Researcher: A histidine in one of the target's loops marks this site, with threonines beside it and phenylalanines nearby. The target is an MD-2-related lipid-recognition domain-containing protein from Dinophyceae, possibly just one domain of it.

Its sequence is: MPGAFGLILWVSALAAHASAHEAVKLSWQDCGLLADEKGIELLDYTHEPDPIVLGEPYVITRRFRSLLDRPIQNLTETFQSYNRTAPATWTPTFAGGPFSRCGREQYQTRCPLQPKEEFACHEHHPATHVTGAGTHRAVEHYFADGTFVGCAVVVYQYTAPDPILTLL

The starting design, an 87-residue minibinder, is: MTKAEKLYKALKKIYDNGEYKKVDAKASAVIYAIKDELTPEQYSKLQKAMGQFLPLWYDDPNSDEGYKKIAKDFLDTFKEILKENKK

The predicted pose of the binder on its target:
């Protein structure tokens, strides 16, 4: 009876696909299936820096595509943010809006938005207004001329700065 | 001198130099850094005072007078807390 097998090839368990910086990157999801009419598609969502550092400026960039056959004359947003205060607990922190994304220098969005156009919304935040390091969440609702057309959920990190006395 | 006293003096110097937006920029990190020196009530007061910068940023982000007023109110609150802690 044949039946001797040599022992299996040794495989290095190298985790080559992750670093400490990539492990803290934000995650985002297009939640637009909740909209009355899915009229915009979320293509990308970034923070710079990621994680956001308490006491330092940061930039949010969102990239969208209009799915509408008509122009959007005014794109507005509402949001609710949360702090993770326990493993299964999200505590509300801030709510805002409706805010127009059109014609405001800090947002850098030019309206009207053309049918099928890809566009970006930039937010240049000079300050952080939360004091908790750790995990945060935002839910963002987008309205094309008053119709609910898009949704983004983002989970992201705030981190403590290096020793604060040296920052000042 | 406590950490809170050092950070108050540093922010006050920034304010006195006319850099009101920088007081906003650093407030959250300062509150985080001194949280262990604060009662829950004191922490809430500072967070609320800092929170007034957010609507200003949405409504009128270039208002020097607005940033000056809110930064002063924040620093006055901070100074009041330091006085309470010396007792």

Modeller: All the structures here are predicted, and the verdicts on binding are computed from their interfaces rather than measured. The binder's second and third helices meet the target's loop around His129, and the third also reaches the target's Phe79, Phe94 and Phe99.

Researcher: Take G51L/Y58I, in the third helix. Gly51 has no stable contact, while Tyr58 rests against the target's Phe79 and Phe99 and hydrogen-bonds through the backbone to Arg104. Should this pair go into affinity maturation?

Modeller: No, it seems to undermine predicted binding severely. The variant has no reliable placement on the target, so contacts cannot explain why. The starting design stays.

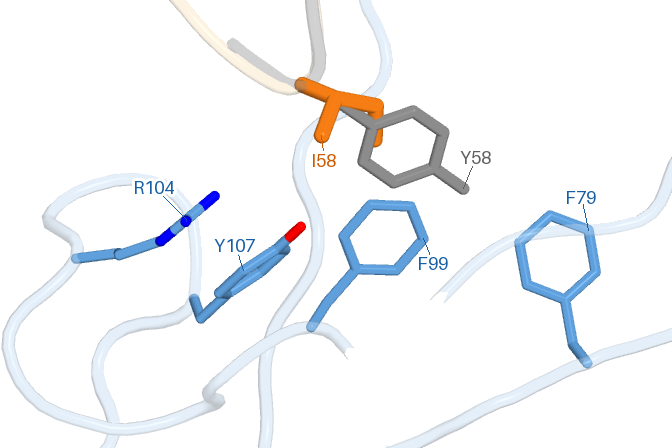
Y58I laid onto the starting pose near Phe79, Phe99, Arg104 and Tyr107, with the old side chain gray, the new one orange and target residues blue. Only one of the repeated predictions is pictured each time, with dashes for its possible hydrogen bonds; a bond that most other predictions lack is treated as absent in the text.

Researcher: Would G51L/P55K bind less well than the starting design? Neither Gly51 nor Pro55, a turn further along, holds a contact.

Modeller: No, it is predicted to bind far better and becomes the best design so far. Leu51 now meets the target's Phe94, while Lys55 finds no lasting partner. Leucine probably adds hydrophobic packing, and replacing glycine and proline may steady the helix, though the effects cannot be separated.

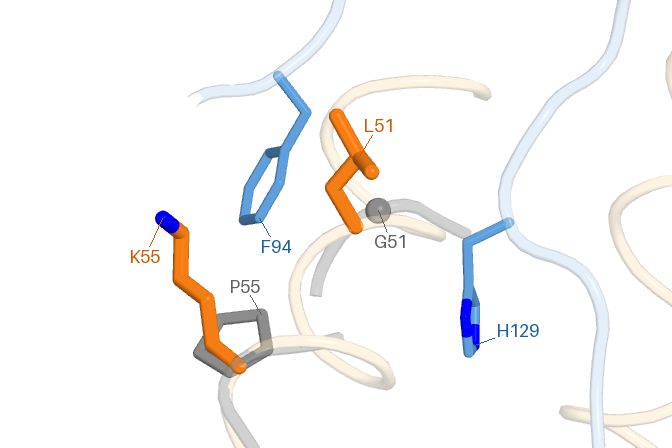
G51L/P55K with the target's Phe94 and His129.

Researcher: In the same helix, Tyr43 touches and hydrogen-bonds to the target's Thr131, and Leu54 lies against its Phe94 and His129. Does Y43E/L54K hurt binding?

Modeller: No, it is predicted to help, and both mutations are kept. Glu43 retains the hydrogen bond without the ring's packing, and Lys54 touches the same residues as leucine. Lysine's hydrocarbon stem may cover the rings while its charge stays solvated, but the contacts do not clearly explain the gain.

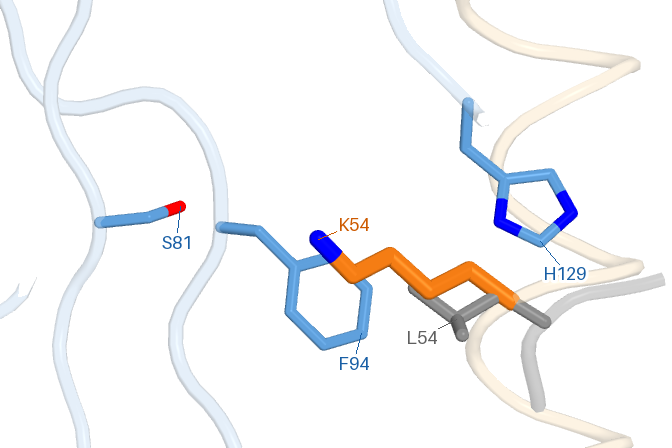
L54K with the target's Ser81, Phe94 and His129.

Researcher: The binder's Phe53 only grazes the target's His129, and Asp59 brushes its Phe99 and Arg104. Is F53Y/D59S worth taking forward?

Modeller: No, predicted binding falls sharply. Tyr53 skims Pro126, Thr128 and His129, Ser59 stays faintly near Arg104, and the binder's Asp24 loses its hydrogen bond to His129. That loss may matter, as may removing a negative charge near arginine.

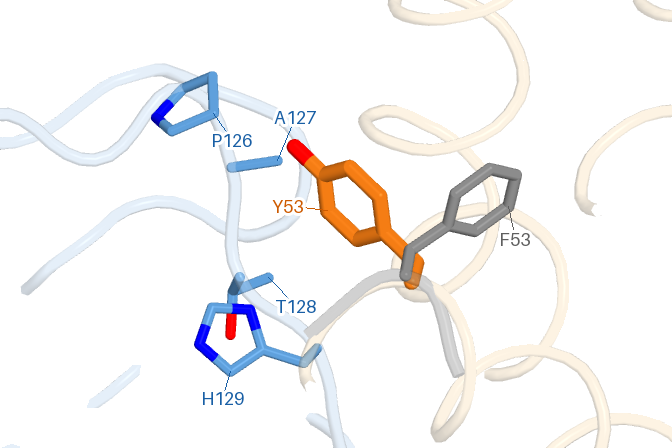
F53Y with the target's Pro126, Ala127, Thr128 and His129.

Researcher: Ala25, in the second helix, lightly touches the target's Gly55, Pro126 and Ala127, and Glu43 bonds to its Thr131. Would A25P/E43Q bind less well than the best design so far?

Modeller: Yes, much less well in the prediction. Pro25 settles against Ala127, but Gln43 keeps no contact. A neutral amide may be a poorer partner for threonine, and proline may strain the helix.

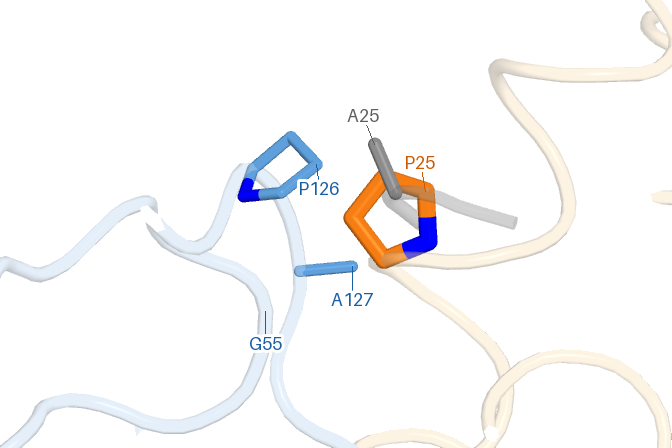
A25P with the target's Gly55, Pro126 and Ala127.

Researcher: Does S28P/E43D harm binding? Ser28, in the second helix, nestles against the target's Thr128 and hydrogen-bonds to it, backbone included. Glu43 holds Thr131.

Modeller: Yes, the predicted harm is large. Pro28 still touches Thr128 but has no hydroxyl or backbone NH to offer. Asp43 loses Thr131, probably because it is too short, so both positions give up hydrogen bonds.

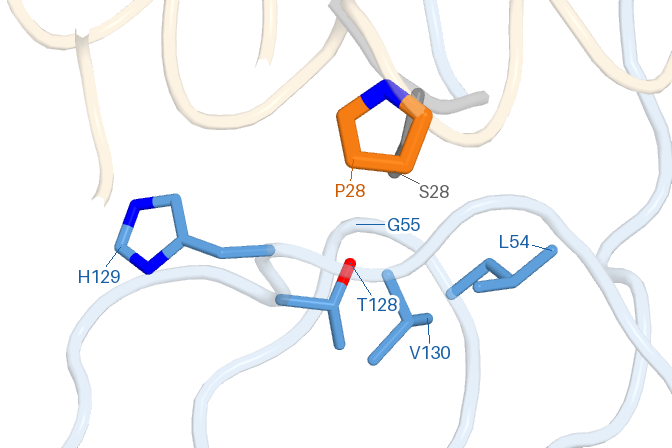
S28P with the target's Leu54, Gly55 and Thr128 to Val130.

Researcher: S28E/P61V changes that serine beside Thr128, along with Pro61, a binder loop residue resting on the target's Gln106. Should it advance?

Modeller: No, it appears to weaken predicted binding greatly, leaving no trustworthy bound arrangement. Glutamate may be too large for the serine's place, and valine may loosen the binder's loop.

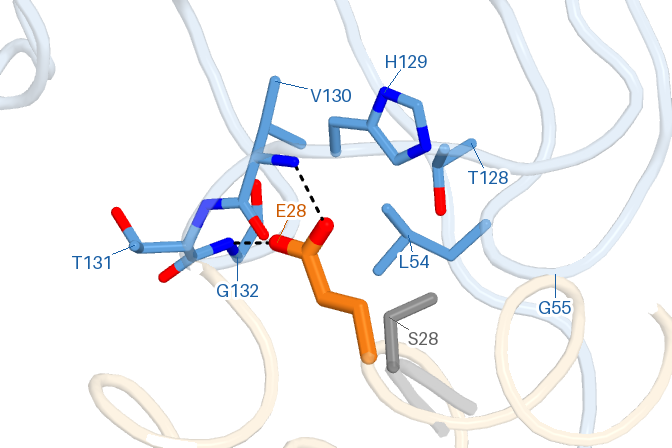
S28E with the target's Leu54, Gly55 and Thr128 to Gly132.

Researcher: Gln47, in the third helix, touches the target's Thr131. Tyr58 now lies among its Phe79, Phe94 and Phe99, with the backbone bond to Arg104. Would Q47H/Y58I be a weaker binder?

Modeller: No, it is predicted to bind better and becomes the best design so far. His47 keeps Thr131 and hydrogen-bonds to the backbone of His129. Ile58 keeps the phenylalanines and Arg104, adding backbone bonds to Gln106 and Tyr107. Elsewhere, Ser28 switches its backbone partner from Thr128 to Val130.

A smaller hydrophobic side chain may let the helix end sit closer. Y58I fares poorly alongside G51L alone, so its effect seems to depend on the surrounding mutations.

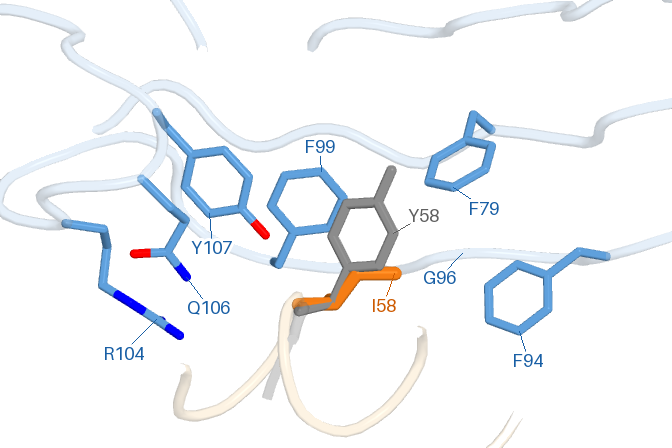
Y58I with the target's Phe79, Phe94, Phe99, Arg104, Gln106 and Tyr107.

Researcher: In the second helix, Lys22 has no regular partner, and Ser28 bonds to the target's Thr128 and Val130. Does K22Y/S28H hurt?

Modeller: Yes, badly, according to the prediction, which cannot settle on a bound position. A histidine ring plausibly crowds the loop where serine fits, although Tyr22 could contribute.

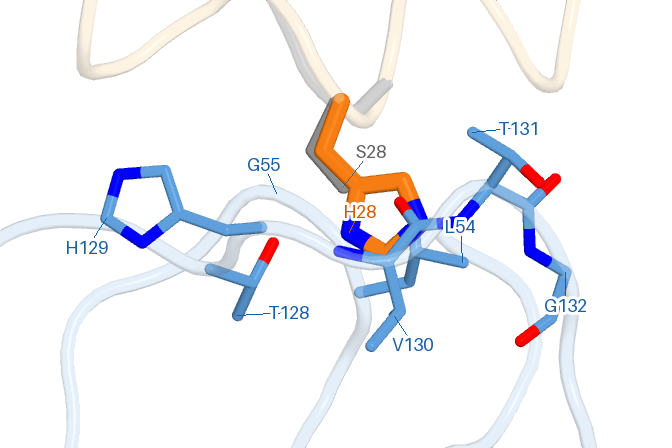
S28H laid onto the earlier pose near the target's Leu54, Gly55 and Thr128 to Gly132.

Researcher: Does A25V/E43K belong in affinity maturation? Ala25 skims the target's Gly55, Pro126 and Ala127, and Glu43 hydrogen-bonds to its Thr131.

Modeller: No, expected binding is far poorer, with no dependable docking. Lysine reverses the charge and cannot accept a hydrogen bond as glutamate does, while branched valine suits helices less than alanine. Either could be responsible.

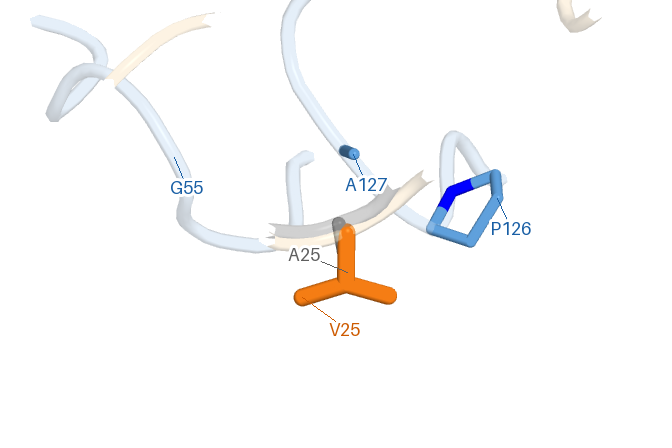
A25V with the target's Gly55, Pro126 and Ala127.

Researcher: Would S28D/F53I bind less well? It replaces the serine bonded to the target's Thr128 and Val130 and the phenylalanine just touching its His129.

Modeller: Yes, far less well by prediction, and its placement is uncertain. Aspartate is fairly small, but it is charged and cannot stand in for a hydroxyl donor. Losing Phe53 might also disturb the binder's own packing.

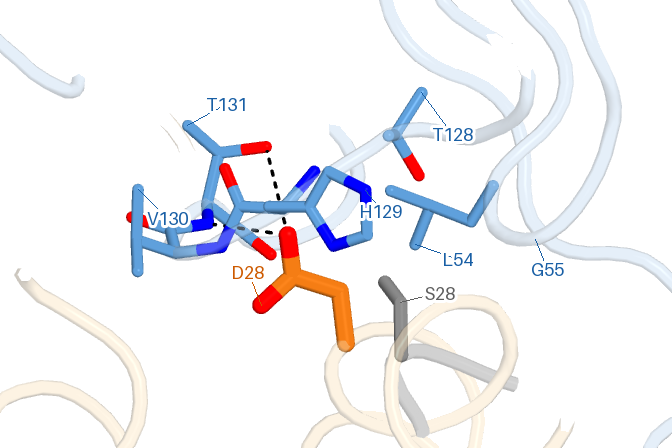
S28D with the target's Leu54, Gly55 and Thr128 to Thr131.

Researcher: Tyr32, in the second helix, sits against the target's Leu54, Gly132, Ala160 and Pro161, and the binder's Pro61 against Gln106. Is Y32W/P61H damaging?

Modeller: Yes, predicted binding drops steeply. Trp32 loses Pro161 while keeping the rest, His61 makes no lasting contact, and Ile58 loses its backbone bond to Gln106. The binder's Asp60 gains a salt bridge to Arg104, apparently too little to compensate. Proline may have held that end of the interface in shape.

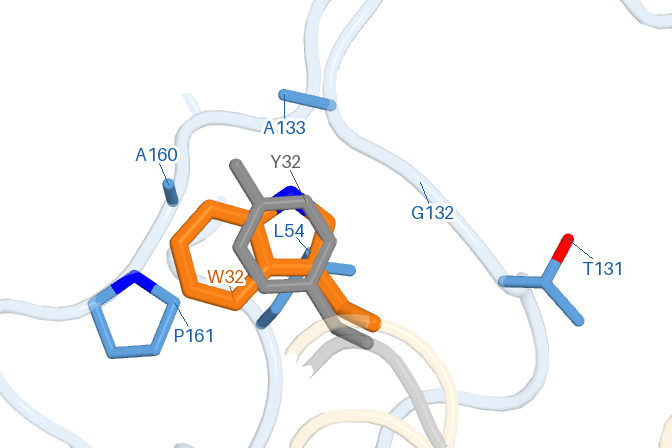
Y32W with the target's Leu54, Gly132, Ala160 and Pro161.

Researcher: In the third helix, Met50 contacts the target's His129 and Val130, and Lys54 now spans its Phe79, Phe94 and His129. Should M50H/K54R go forward?

Modeller: No, it seems to reduce predicted binding, though less drastically. Arg54 keeps the lysine's partners, while His50 retains only His129. Flexible, nonpolar methionine may suit Val130 better, but arginine's bulkier tip could also cost something.

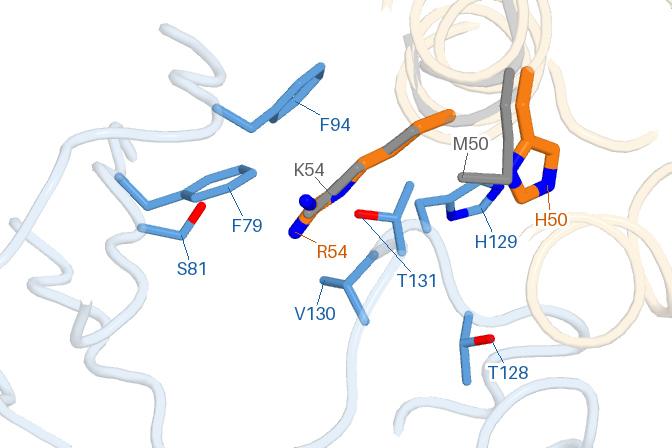
M50H/K54R with the target's Phe79, Phe94, His129 and Val130.

Researcher: His47 bonds to the backbone of the target's His129 and touches Thr131. Ile58 has the phenylalanines and backbone bonds to Arg104, Gln106 and Tyr107. Would H47S/I58N trail the best design so far?

Modeller: Yes, by a wide predicted margin. Ser47 merely brushes Thr131, and Asn58 keeps only Phe99, losing the backbone bonds too. Serine is probably too short, and asparagine too polar for that aromatic patch.

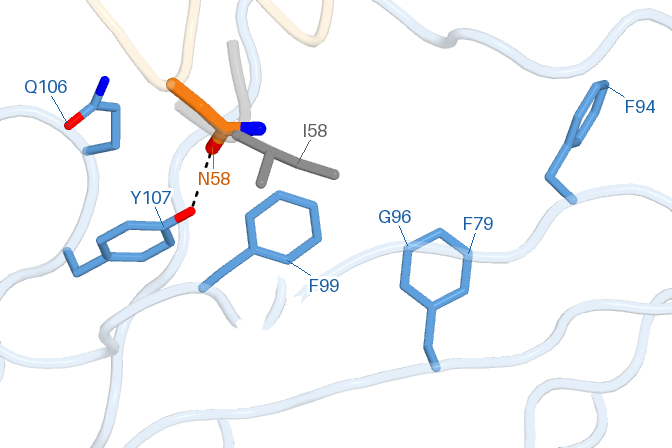
I58N with the target's Phe79, Phe94, Phe99, Gln106 and Tyr107.

Researcher: Leu7, in the first helix, no longer holds a target contact, and Phe53 just grazes the target's His129. Does L7V/F53T impair binding?

Modeller: Yes, severely in the prediction, which offers no convincing complex. Such sparse contacts do not explain it, but both large side chains may support the binder's fold.

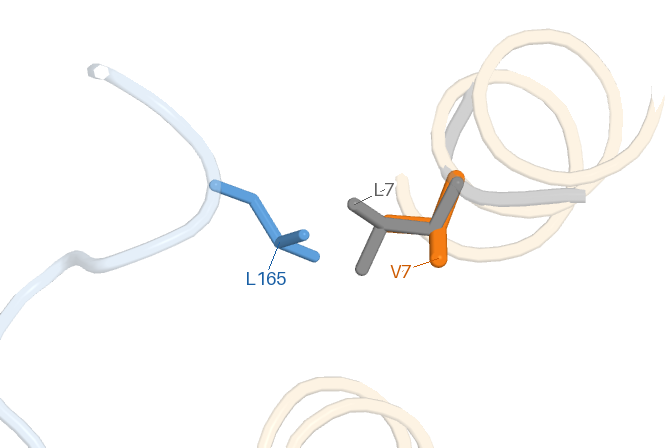
L7V laid onto the earlier pose near the target's Leu165.

Researcher: Is E43L/K54Y one to pursue? Glu43 bonds to the target's Thr131, and Lys54 lies along its Phe79, Phe94 and His129.

Modeller: No, it seems to cut predicted binding heavily, and no clear binding mode emerges. Leucine's side chain cannot hydrogen-bond, and a rigid tyrosine may not fit where leucine and lysine do.

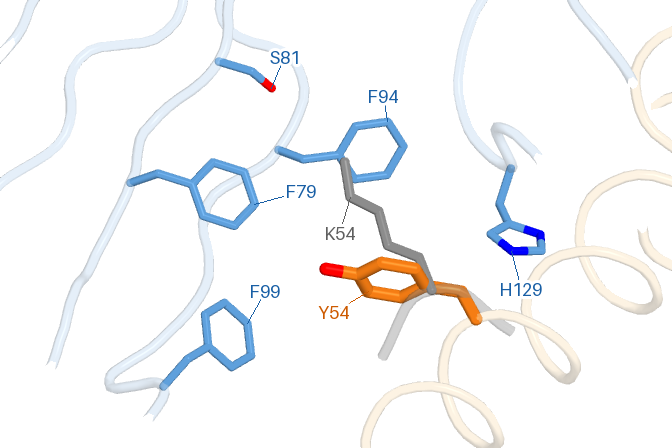
K54Y with the target's Phe79, Phe94, Phe99 and His129.

Researcher: Asp24, in the second helix, hydrogen-bonds to the target's His129, and Ala25 skims its Gly55, Pro126 and Ala127. Would D24S/A25V bind less well?

Modeller: Yes, it is expected to be far weaker, again without a credible placement. Serine may not reach the histidine, but valine also appears in another poor variant and could share the blame.

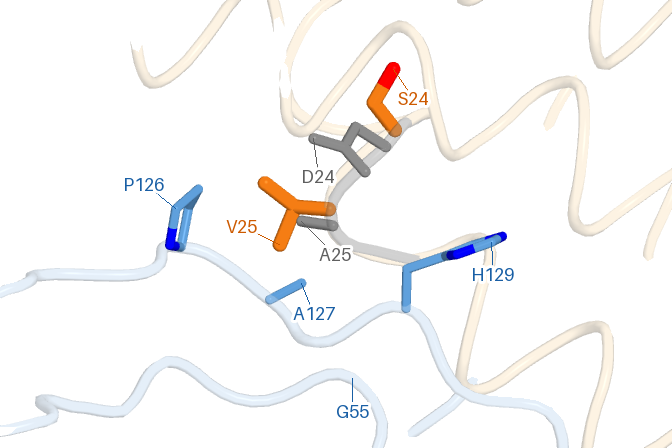
D24S/A25V with the target's Gly55, Pro126, Ala127 and His129.

Researcher: Which design is best overall?

Modeller: The one carrying Y43E/Q47H/G51L/L54K/P55K/Y58I, all in the third helix. It is predicted to bind far better than the start, with a confidently modelled interface.

Its sequence is: MTKAEKLYKALKKIYDNGEYKKVDAKASAVIYAIKDELTPEQESKLHKAMLQFKKLWIDDPNSDEGYKKIAKDFLDTFKEILKENKK

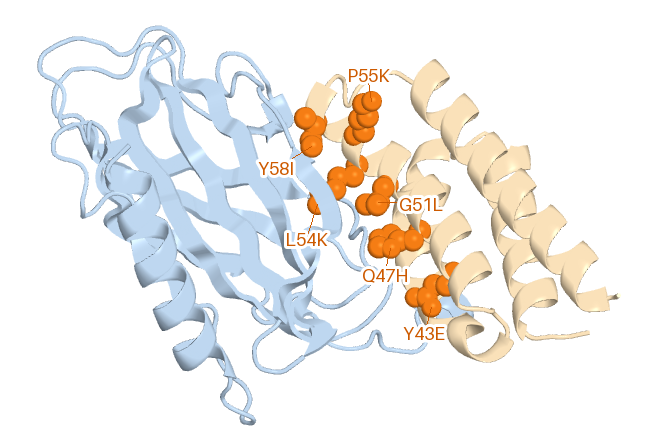
The final complex, with the target pale blue, the binder pale orange and side chains that differ from the start as orange spheres.

Researcher: What does this target want from a binder?

Modeller: Along the target's loop from Thr128 to Thr131, the predictions favor polar side chains of the right reach: Asp24 for His129, small Ser28 for Thr128 and Val130, Glu43 for Thr131, and His47 for the His129 backbone. Over its phenylalanines they favor aliphatic surfaces, from Leu51, Ile58 and the stem of Lys54. Tyr32, Met50, Trp57 and Pro61 add packing, with backbone bonds securing the end of the third helix.

Because mutations come in pairs, individual preferences remain inferences. The predictions argue against bulk, charge or proline at binder position 28, losing the hydrogen bond at 43, a ring at 54 and a small polar residue at 58. They also favor leaving Ala25 and Phe53 alone, little as those touch the target.